Biochemist: The starting design is a 79-residue minibinder against a cupin type-2 domain-containing protein from unclassified Lachnospiraceae.

Target: MKLQLKERVAHELFQGKGDALICDIASSDMMHSKNRCFITIRLRQGASLGVHRHEKKSEIYFIMQGRGLYTDNGEEYEIKAGEAVICLDGDEHGILNQEKEELIFIALVINS

Binder: MTAKEQIKAISKEHEKLLDAMQAAKNKKDLKKASKMAKKIIKKLKKLLKTAKDPKDIKEAKSLLRRAIAAAGEIIYIGN

A model of the two together, with the target as the first chain:
């Protein structure tokens, strides 16, 4: 079955900056296990997902395009296309696009 | 109720919120979880307006950050 992708906007998500443009790859009701969401996120220059802690969930980002400033339990470092990061249950993370090129990544949230 | 007792009760509500988020299977379940998160946030903001003990203020702020993160995750998980 071919999926019909729809984009939605989340404003100042996790008390971040600007808008997160989210495309649901699969809806939560299509994923019947520990998989909570499977989405793409597009961040324009200056947009961010604010730093937040996961409880009873972990999350993987895979960077498809661009580069972001990733916060990993208070440590900041760059991640770029082809790279992946994971935030484990109990840890915190966030991501900021400082570049003119749009930052696009896949996010997978897994229940613990 | 004292501030300490309110925080304890709200902390139990937060645990129920986490359970509801893990168990959610559809948009209806997510809307219920969203209402729980908004109620917890409202209670904590109200408590922080009158709380005076620094330990209670610190604990309420920590729980508020957790509830805001949960509300954000519900938006993130989606529609």
């Amino acid at each position: 079955m071919k999926l019909q992708l729809k984009e939605r906007v989340a404003h100042e998500l996790f008390q971040g900056k600007g808008d997160a443009l989210i495309c649901d790859i699969a809806s939560s009701d299509m994923m019947h296990s520990k998989n909570r969401c499977f989405i793409t996120i597009r961040l324009r220059q200056g947009a961010s997902l604010g730093v937040h802690r996961h409880e009873k969930k972990s999350e993987i980002y895979f960077i498809m395009q661009g580069r972001g400033l990733y916060t990993d339990n208070g440590e900041e470092y760059e991640i770029k296309a082809g790279e992946a990061v994971i935030c484990l249950d109990g840890d915190e993370h966030g991501i900021l696009n400082q570049e003119k090129e749009e930052l696009i990544f896949i996010a997978l949230v897994i229940n613990s | 109720m004292t501030a300490k007792e309110q925080i304890k009760a709200i902390s139990k509500e937060h645990e129920k919120l986490l359970d509801a988020m893990q168990a959610a299977k559809n948009k209806k379940d997510l809307k219920k979880a969203s209402k729980m998160a908004k109620k917890i946030i409202k209670k904590l903001k109200k408590l922080l307006k009158t709380a005076k003990d620094p330990k209670d203020i610190k604990e309420a702020k920590s729980l508020l950050r957790r509830a805001i993160a949960a509300a954000g995750e519900i938006i993130y998980i989606g529609n």

How does it sit?

Structural biologist: Every structure and binding effect here, however believable, is computed rather than measured. From binder helix 1, H14, E15, L18, D19 and Q22 meet the target's E55–K56 loop. From helix 3, R66 and E73 form salt bridges with target E55 and K57, respectively. Binder Y76 lies among hydrophobic target residues, including L13, F14 and I39, and hydrogen-bonds to target E59, while binder I77 rests against target R36.

Biochemist: What do the binder mutations L18F, R66L and E73I do?

Structural biologist: The modelled interaction gets much weaker. No reliable pose emerges, plausibly because hydrophobic side chains cannot replace the salt bridges to target E55 and K57.

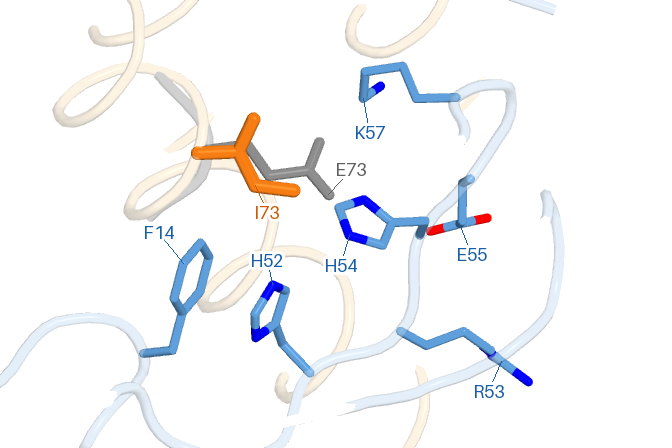
E73I overlaid on the earlier pose, with the old side chain gray, the new orange, and target residues, including F14 and K57, blue. In every panel, a dashed line is a polar contact in that particular model; the text goes by what most predictions agree on, which may be fewer bonds.

Biochemist: And K25E with N79L?

Structural biologist: Predicted binding is about the same. Both binder loop positions seem peripheral: E25 finds no lasting partner, and L79 leans on target S28.

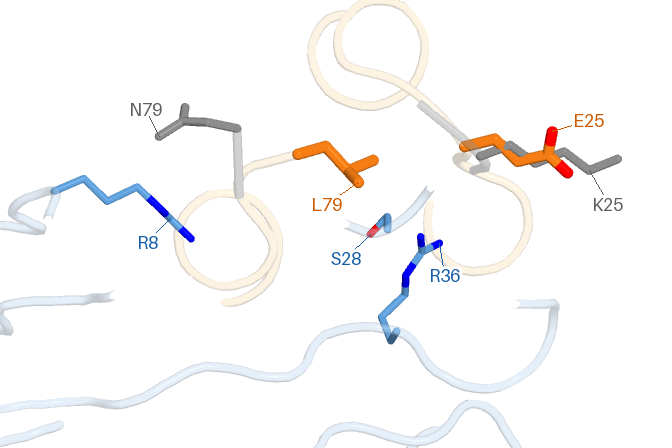
N79L and K25E with target R8, S28 and R36.

Biochemist: What about Q22V, I68V and I77T?

Structural biologist: The modelled interaction hardly changes. Binder V22 loses the hydrogen bond to target K56 but still lies against it, V68 retains contact with target Q15, and T77 only grazes target R36.

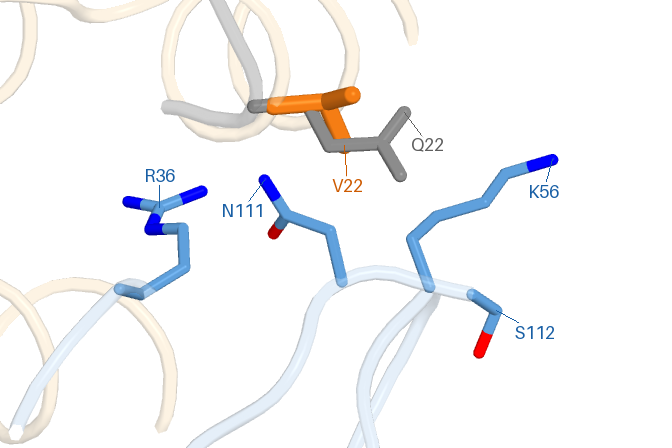
Q22V with target K56 and N111.

Biochemist: K25R and I77L?

Structural biologist: This mutant is predicted to bind about as well. Leucine covers target R36 as isoleucine does, while binder R25 brings a like charge near that arginine.

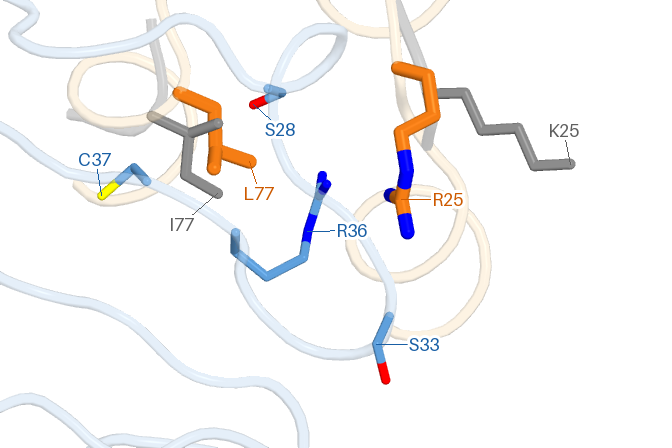
I77L and K25R with target S28, R36 and C37.

Biochemist: How do A24K, A69M and Y76M fare?

Structural biologist: The mutant is predicted to bind worse. Binder M69 gains packing against target F14, Q15 and H52, but M76 loses some of tyrosine's packing and its hydrogen bond to target E59, which may outweigh the gain.

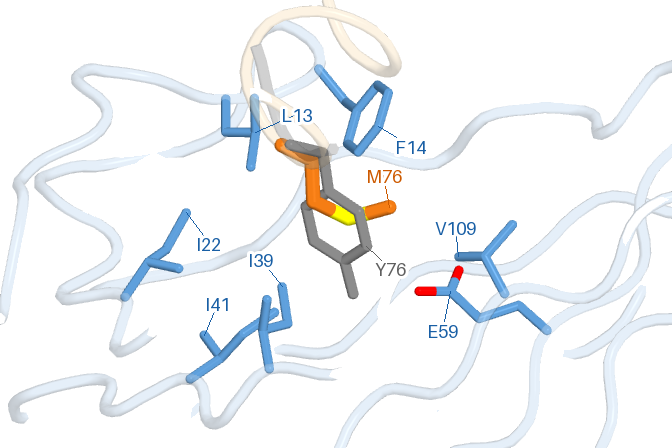
Y76M with target L13, F14, I39 and E59.

Biochemist: And K25E with Y76Q?

Structural biologist: The modelled interaction gets stronger, making this the current lead. Glutamine packs less extensively than tyrosine but keeps the hydrogen bond to target E59, suggesting that a smaller polar group suffices. Binder E25 only skims the target, so Q76 is the likelier contributor, though it isn't isolated.

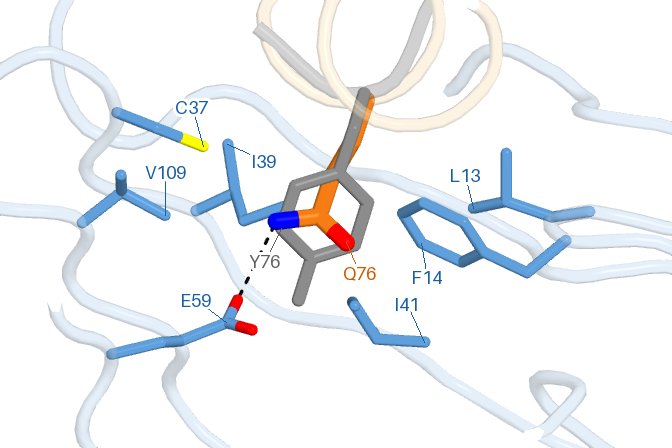
Y76Q with target L13, C37, I39 and E59.

Biochemist: On that lead, what about L18I, M21Q and Q76E?

Structural biologist: Predicted binding is far worse, and the pose becomes uncertain. Glutamate replaces a hydrogen-bond donor with a negative charge, which could repel target E59.

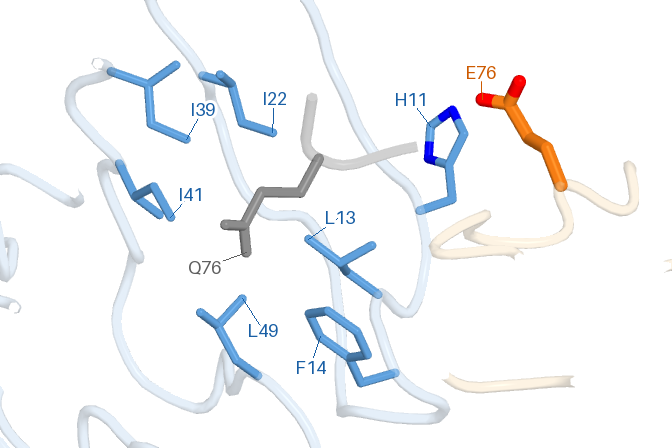
Q76E overlaid on the earlier pose, with target L13, F14 and I39.

Biochemist: M21K, R66G and E73R?

Structural biologist: The modelled interaction weakens sharply, leaving no dependable placement. Glycine removes the bridge to target E55 and may loosen helix 3, while binder R73 reverses the charge that pairs with target K57.

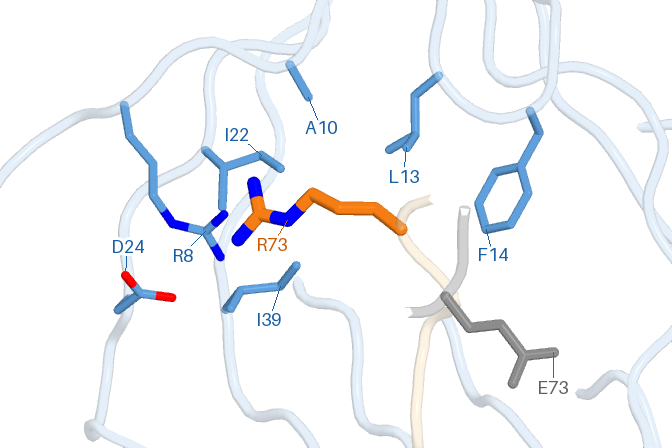
E73R overlaid on the earlier pose, with target R8, F14 and D24.

Biochemist: What happens with H14Y, E73Q and Q76D?

Structural biologist: This mutant is predicted to bind much worse. Without a trustworthy pose, I can only suspect the lost charge pairing with target K57 and another acid facing target E59.

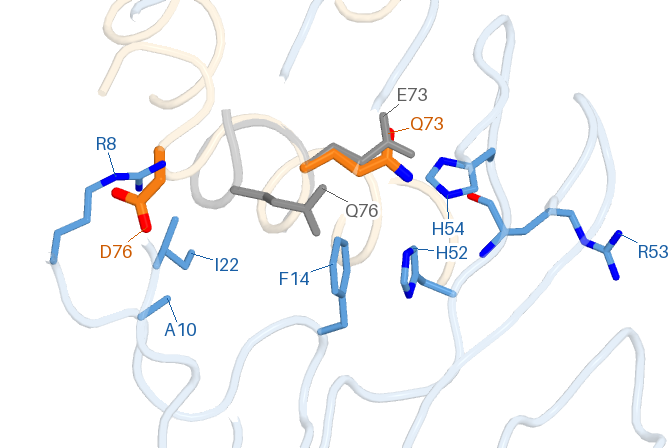
Q76D and E73Q overlaid on the earlier pose, with target R8, F14 and H54.

Biochemist: And M21W, N26D and R66Y?

Structural biologist: The modelled interaction gets weaker. Tyrosine lies along target R53, H54 and E55 but cannot form arginine's salt bridge. The binder shifts, and its L18 and Q22 lose hold of target K56.

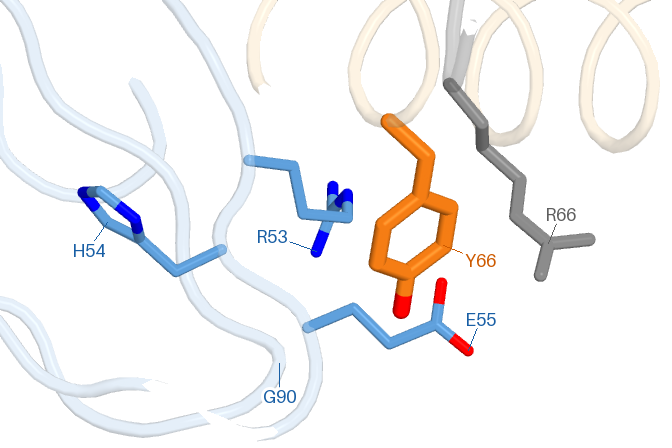
R66Y with target R53, H54 and E55.

Biochemist: How about H14R with I77Y?

Structural biologist: Binding is predicted to be far worse. Binder R14 gains a salt bridge to target E55, and Y77 adds packing with target C37 and V109. Binder R66 stops packing against target E55, but the contacts don't explain so large a drop.

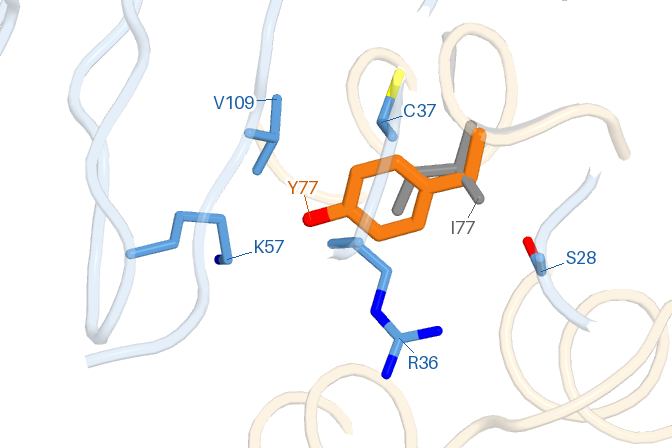
I77Y with target R36, C37 and V109.

Biochemist: I68L, I77Q and N79L?

Structural biologist: This mutant is predicted to bind better and becomes the current lead. Binder Q77 still rests on target R36, L68 and L79 make only glancing contact, and binder E15 regains its bridge to target K56. A polar neighbor may suit the arginine, but no single cause stands out.

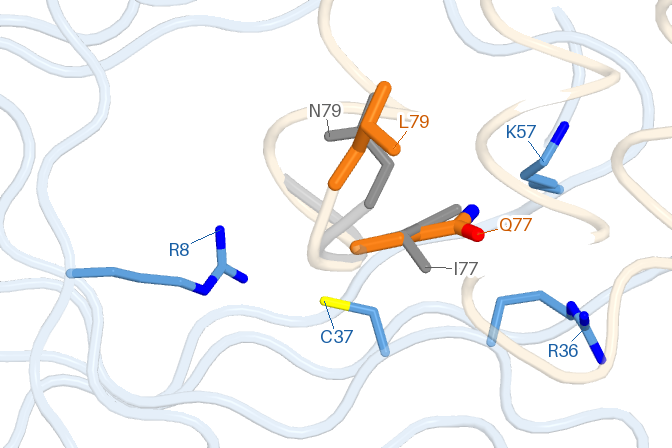
I77Q and N79L with target R8 and R36.

Biochemist: From there, what do Q22E and N26A do?

Structural biologist: They make the modelled interaction much weaker. Binder Q22 hydrogen-bonds to target N111 and the backbone of target K56; E22 merely brushes that lysine despite its opposite charge. Binder E15 and L18 also let go of it. Since valine appears tolerated here, lost packing may matter more than the side chain's hydrogen bond.

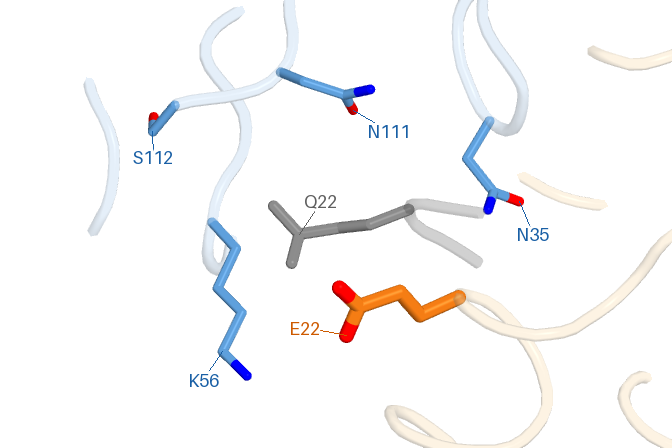
Q22E with target K56 and N111.

Biochemist: And Q22K, A69R and I75P?

Structural biologist: The mutant is predicted to bind far worse, with no convincing pose. Proline may distort helix 3 where its backbone bonds to target R8, and binder K22 could repel target K56.

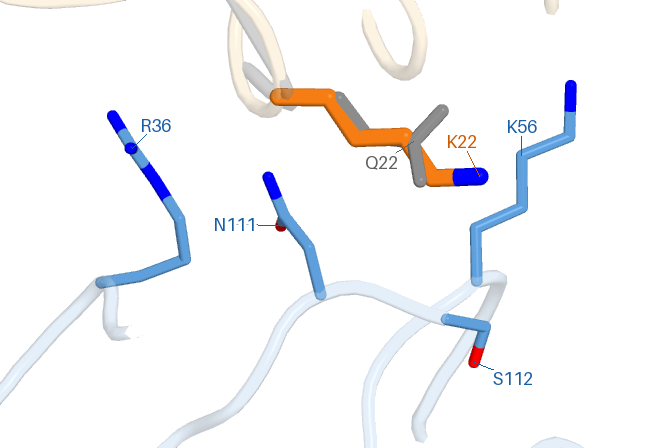
Q22K overlaid on the earlier pose, with target K56 and N111.

Biochemist: What about A23W with G72H?

Structural biologist: The modelled interaction gets far weaker, and the placement is unclear. Binder A23 just reaches target R36, and G72 target L13 and F14, so larger side chains might crowd the interface.

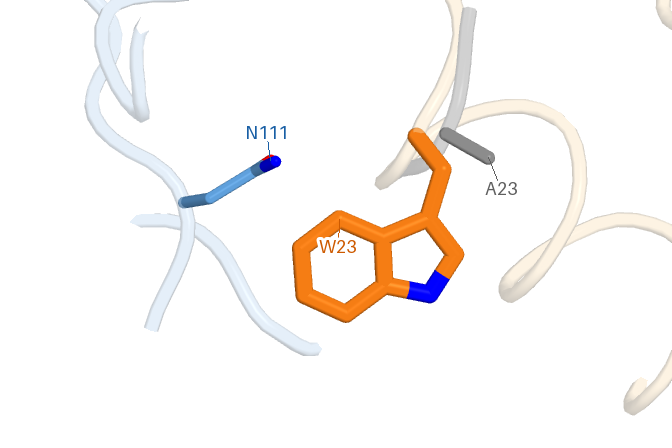
A23W overlaid on the earlier pose, with target N111.

Biochemist: E73D and Q77I?

Structural biologist: Predicted binding is essentially unchanged, so the lead stands. The shorter aspartate loses target H54 but keeps the bridge to target K57, suggesting that charge matters more than reach. Isoleucine only grazes target R36.

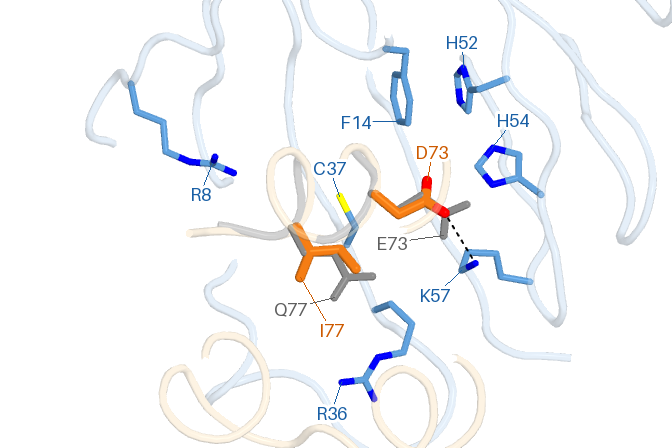
E73D and Q77I with target R36, H54 and K57.

Biochemist: How do G72H, Q76Y and Q77I fare?

Structural biologist: This mutant is predicted to bind worse. Binder H72 bonds to the backbone of target F14 and Y76 restores broad packing, while binder E73 loses target H54. Histidine can evidently fit, but extra packing needn't improve a prediction.

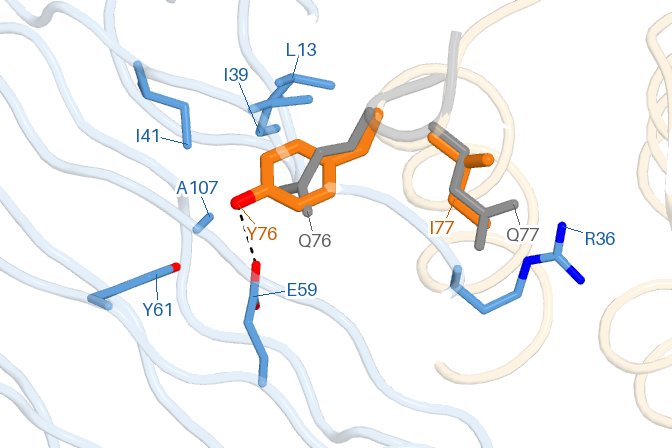
Q76Y and Q77I with target L13, R36, I39 and E59.

Biochemist: And K38Q, E73D and Q77E?

Structural biologist: The modelled interaction strengthens, and this becomes the current lead. Binder E77 forms salt bridges with target R36 and K57, D73 keeps its own bridge, and binder M21 gains a backbone hydrogen bond to target R36. Binder Q38 has no stable target contact, and E73D with Q77I changes little, so the new glutamate probably contributes most.

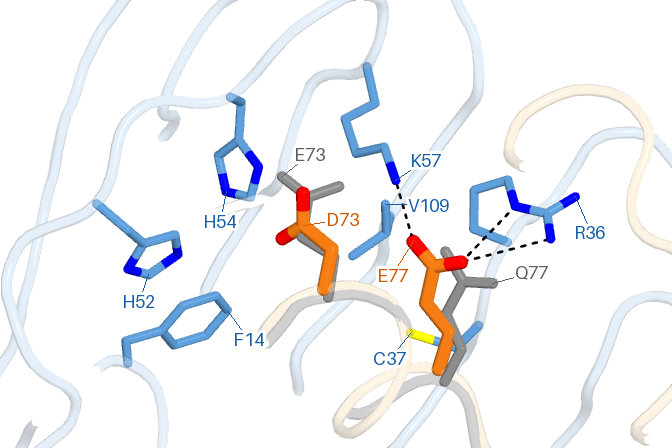
E73D and Q77E with target F14, R36 and K57.

Biochemist: On that lead, L18Y, E77N and G78Y?

Structural biologist: Predicted binding gets much worse. Asparagine gives up the bridges to target R36 and K57. Binder Y78 finds target K34 and N35, and Y18 bonds to the backbone of target E55, but the pose moves and binder Q22 loses target K56.

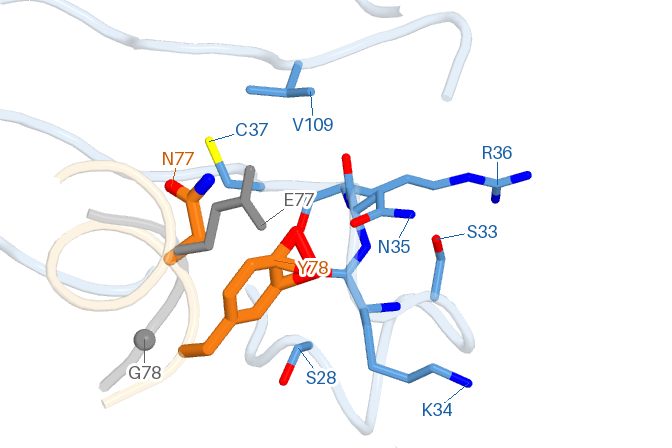
E77N and G78Y with target K34, N35 and R36.

Biochemist: Which design comes out best?

Structural biologist: The one carrying K25E, K38Q, I68L, E73D, Y76Q, I77E and N79L relative to the start. It is predicted to bind far better than the starting design, with a confidently modelled interface.

Final binder: MTAKEQIKAISKEHEKLLDAMQAAENKKDLKKASKMAQKIIKKLKKLLKTAKDPKDIKEAKSLLRRALAAAGDIIQEGL

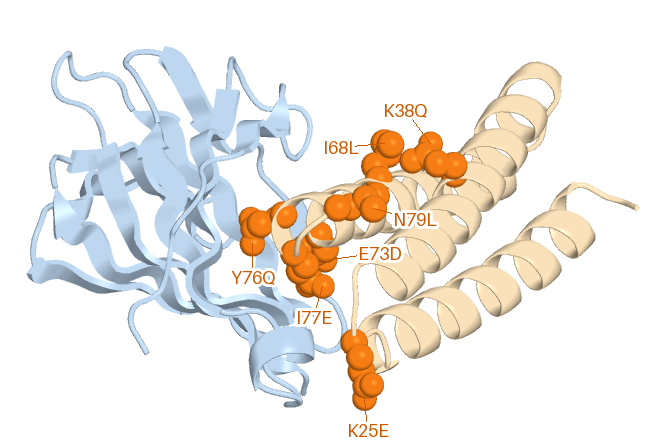
The final complex, target pale blue and binder pale orange, with side chains that differ from the start as orange spheres.

Biochemist: So what does this target want from a binder?

Structural biologist: The predictions favor matched charges along binder helix 3: arginine at 66 for target E55, either acid at 73 for target K57, and glutamate at 77 for target R36 and K57. At binder 76 they favor glutamine, a neutral donor to target E59, with the backbone at 75 and 76 bonding to target R8. On helix 1, they favor keeping H14, L18 and Q22 against the target's E55–K56 loop.

Because the mutations come in groups, the warnings are inferences. The predictions disfavor an acid at binder 76, a charge at 22, losing the charges at 66 or 73, proline at 75, and aromatic bulk at 18, 23, 77 or 78.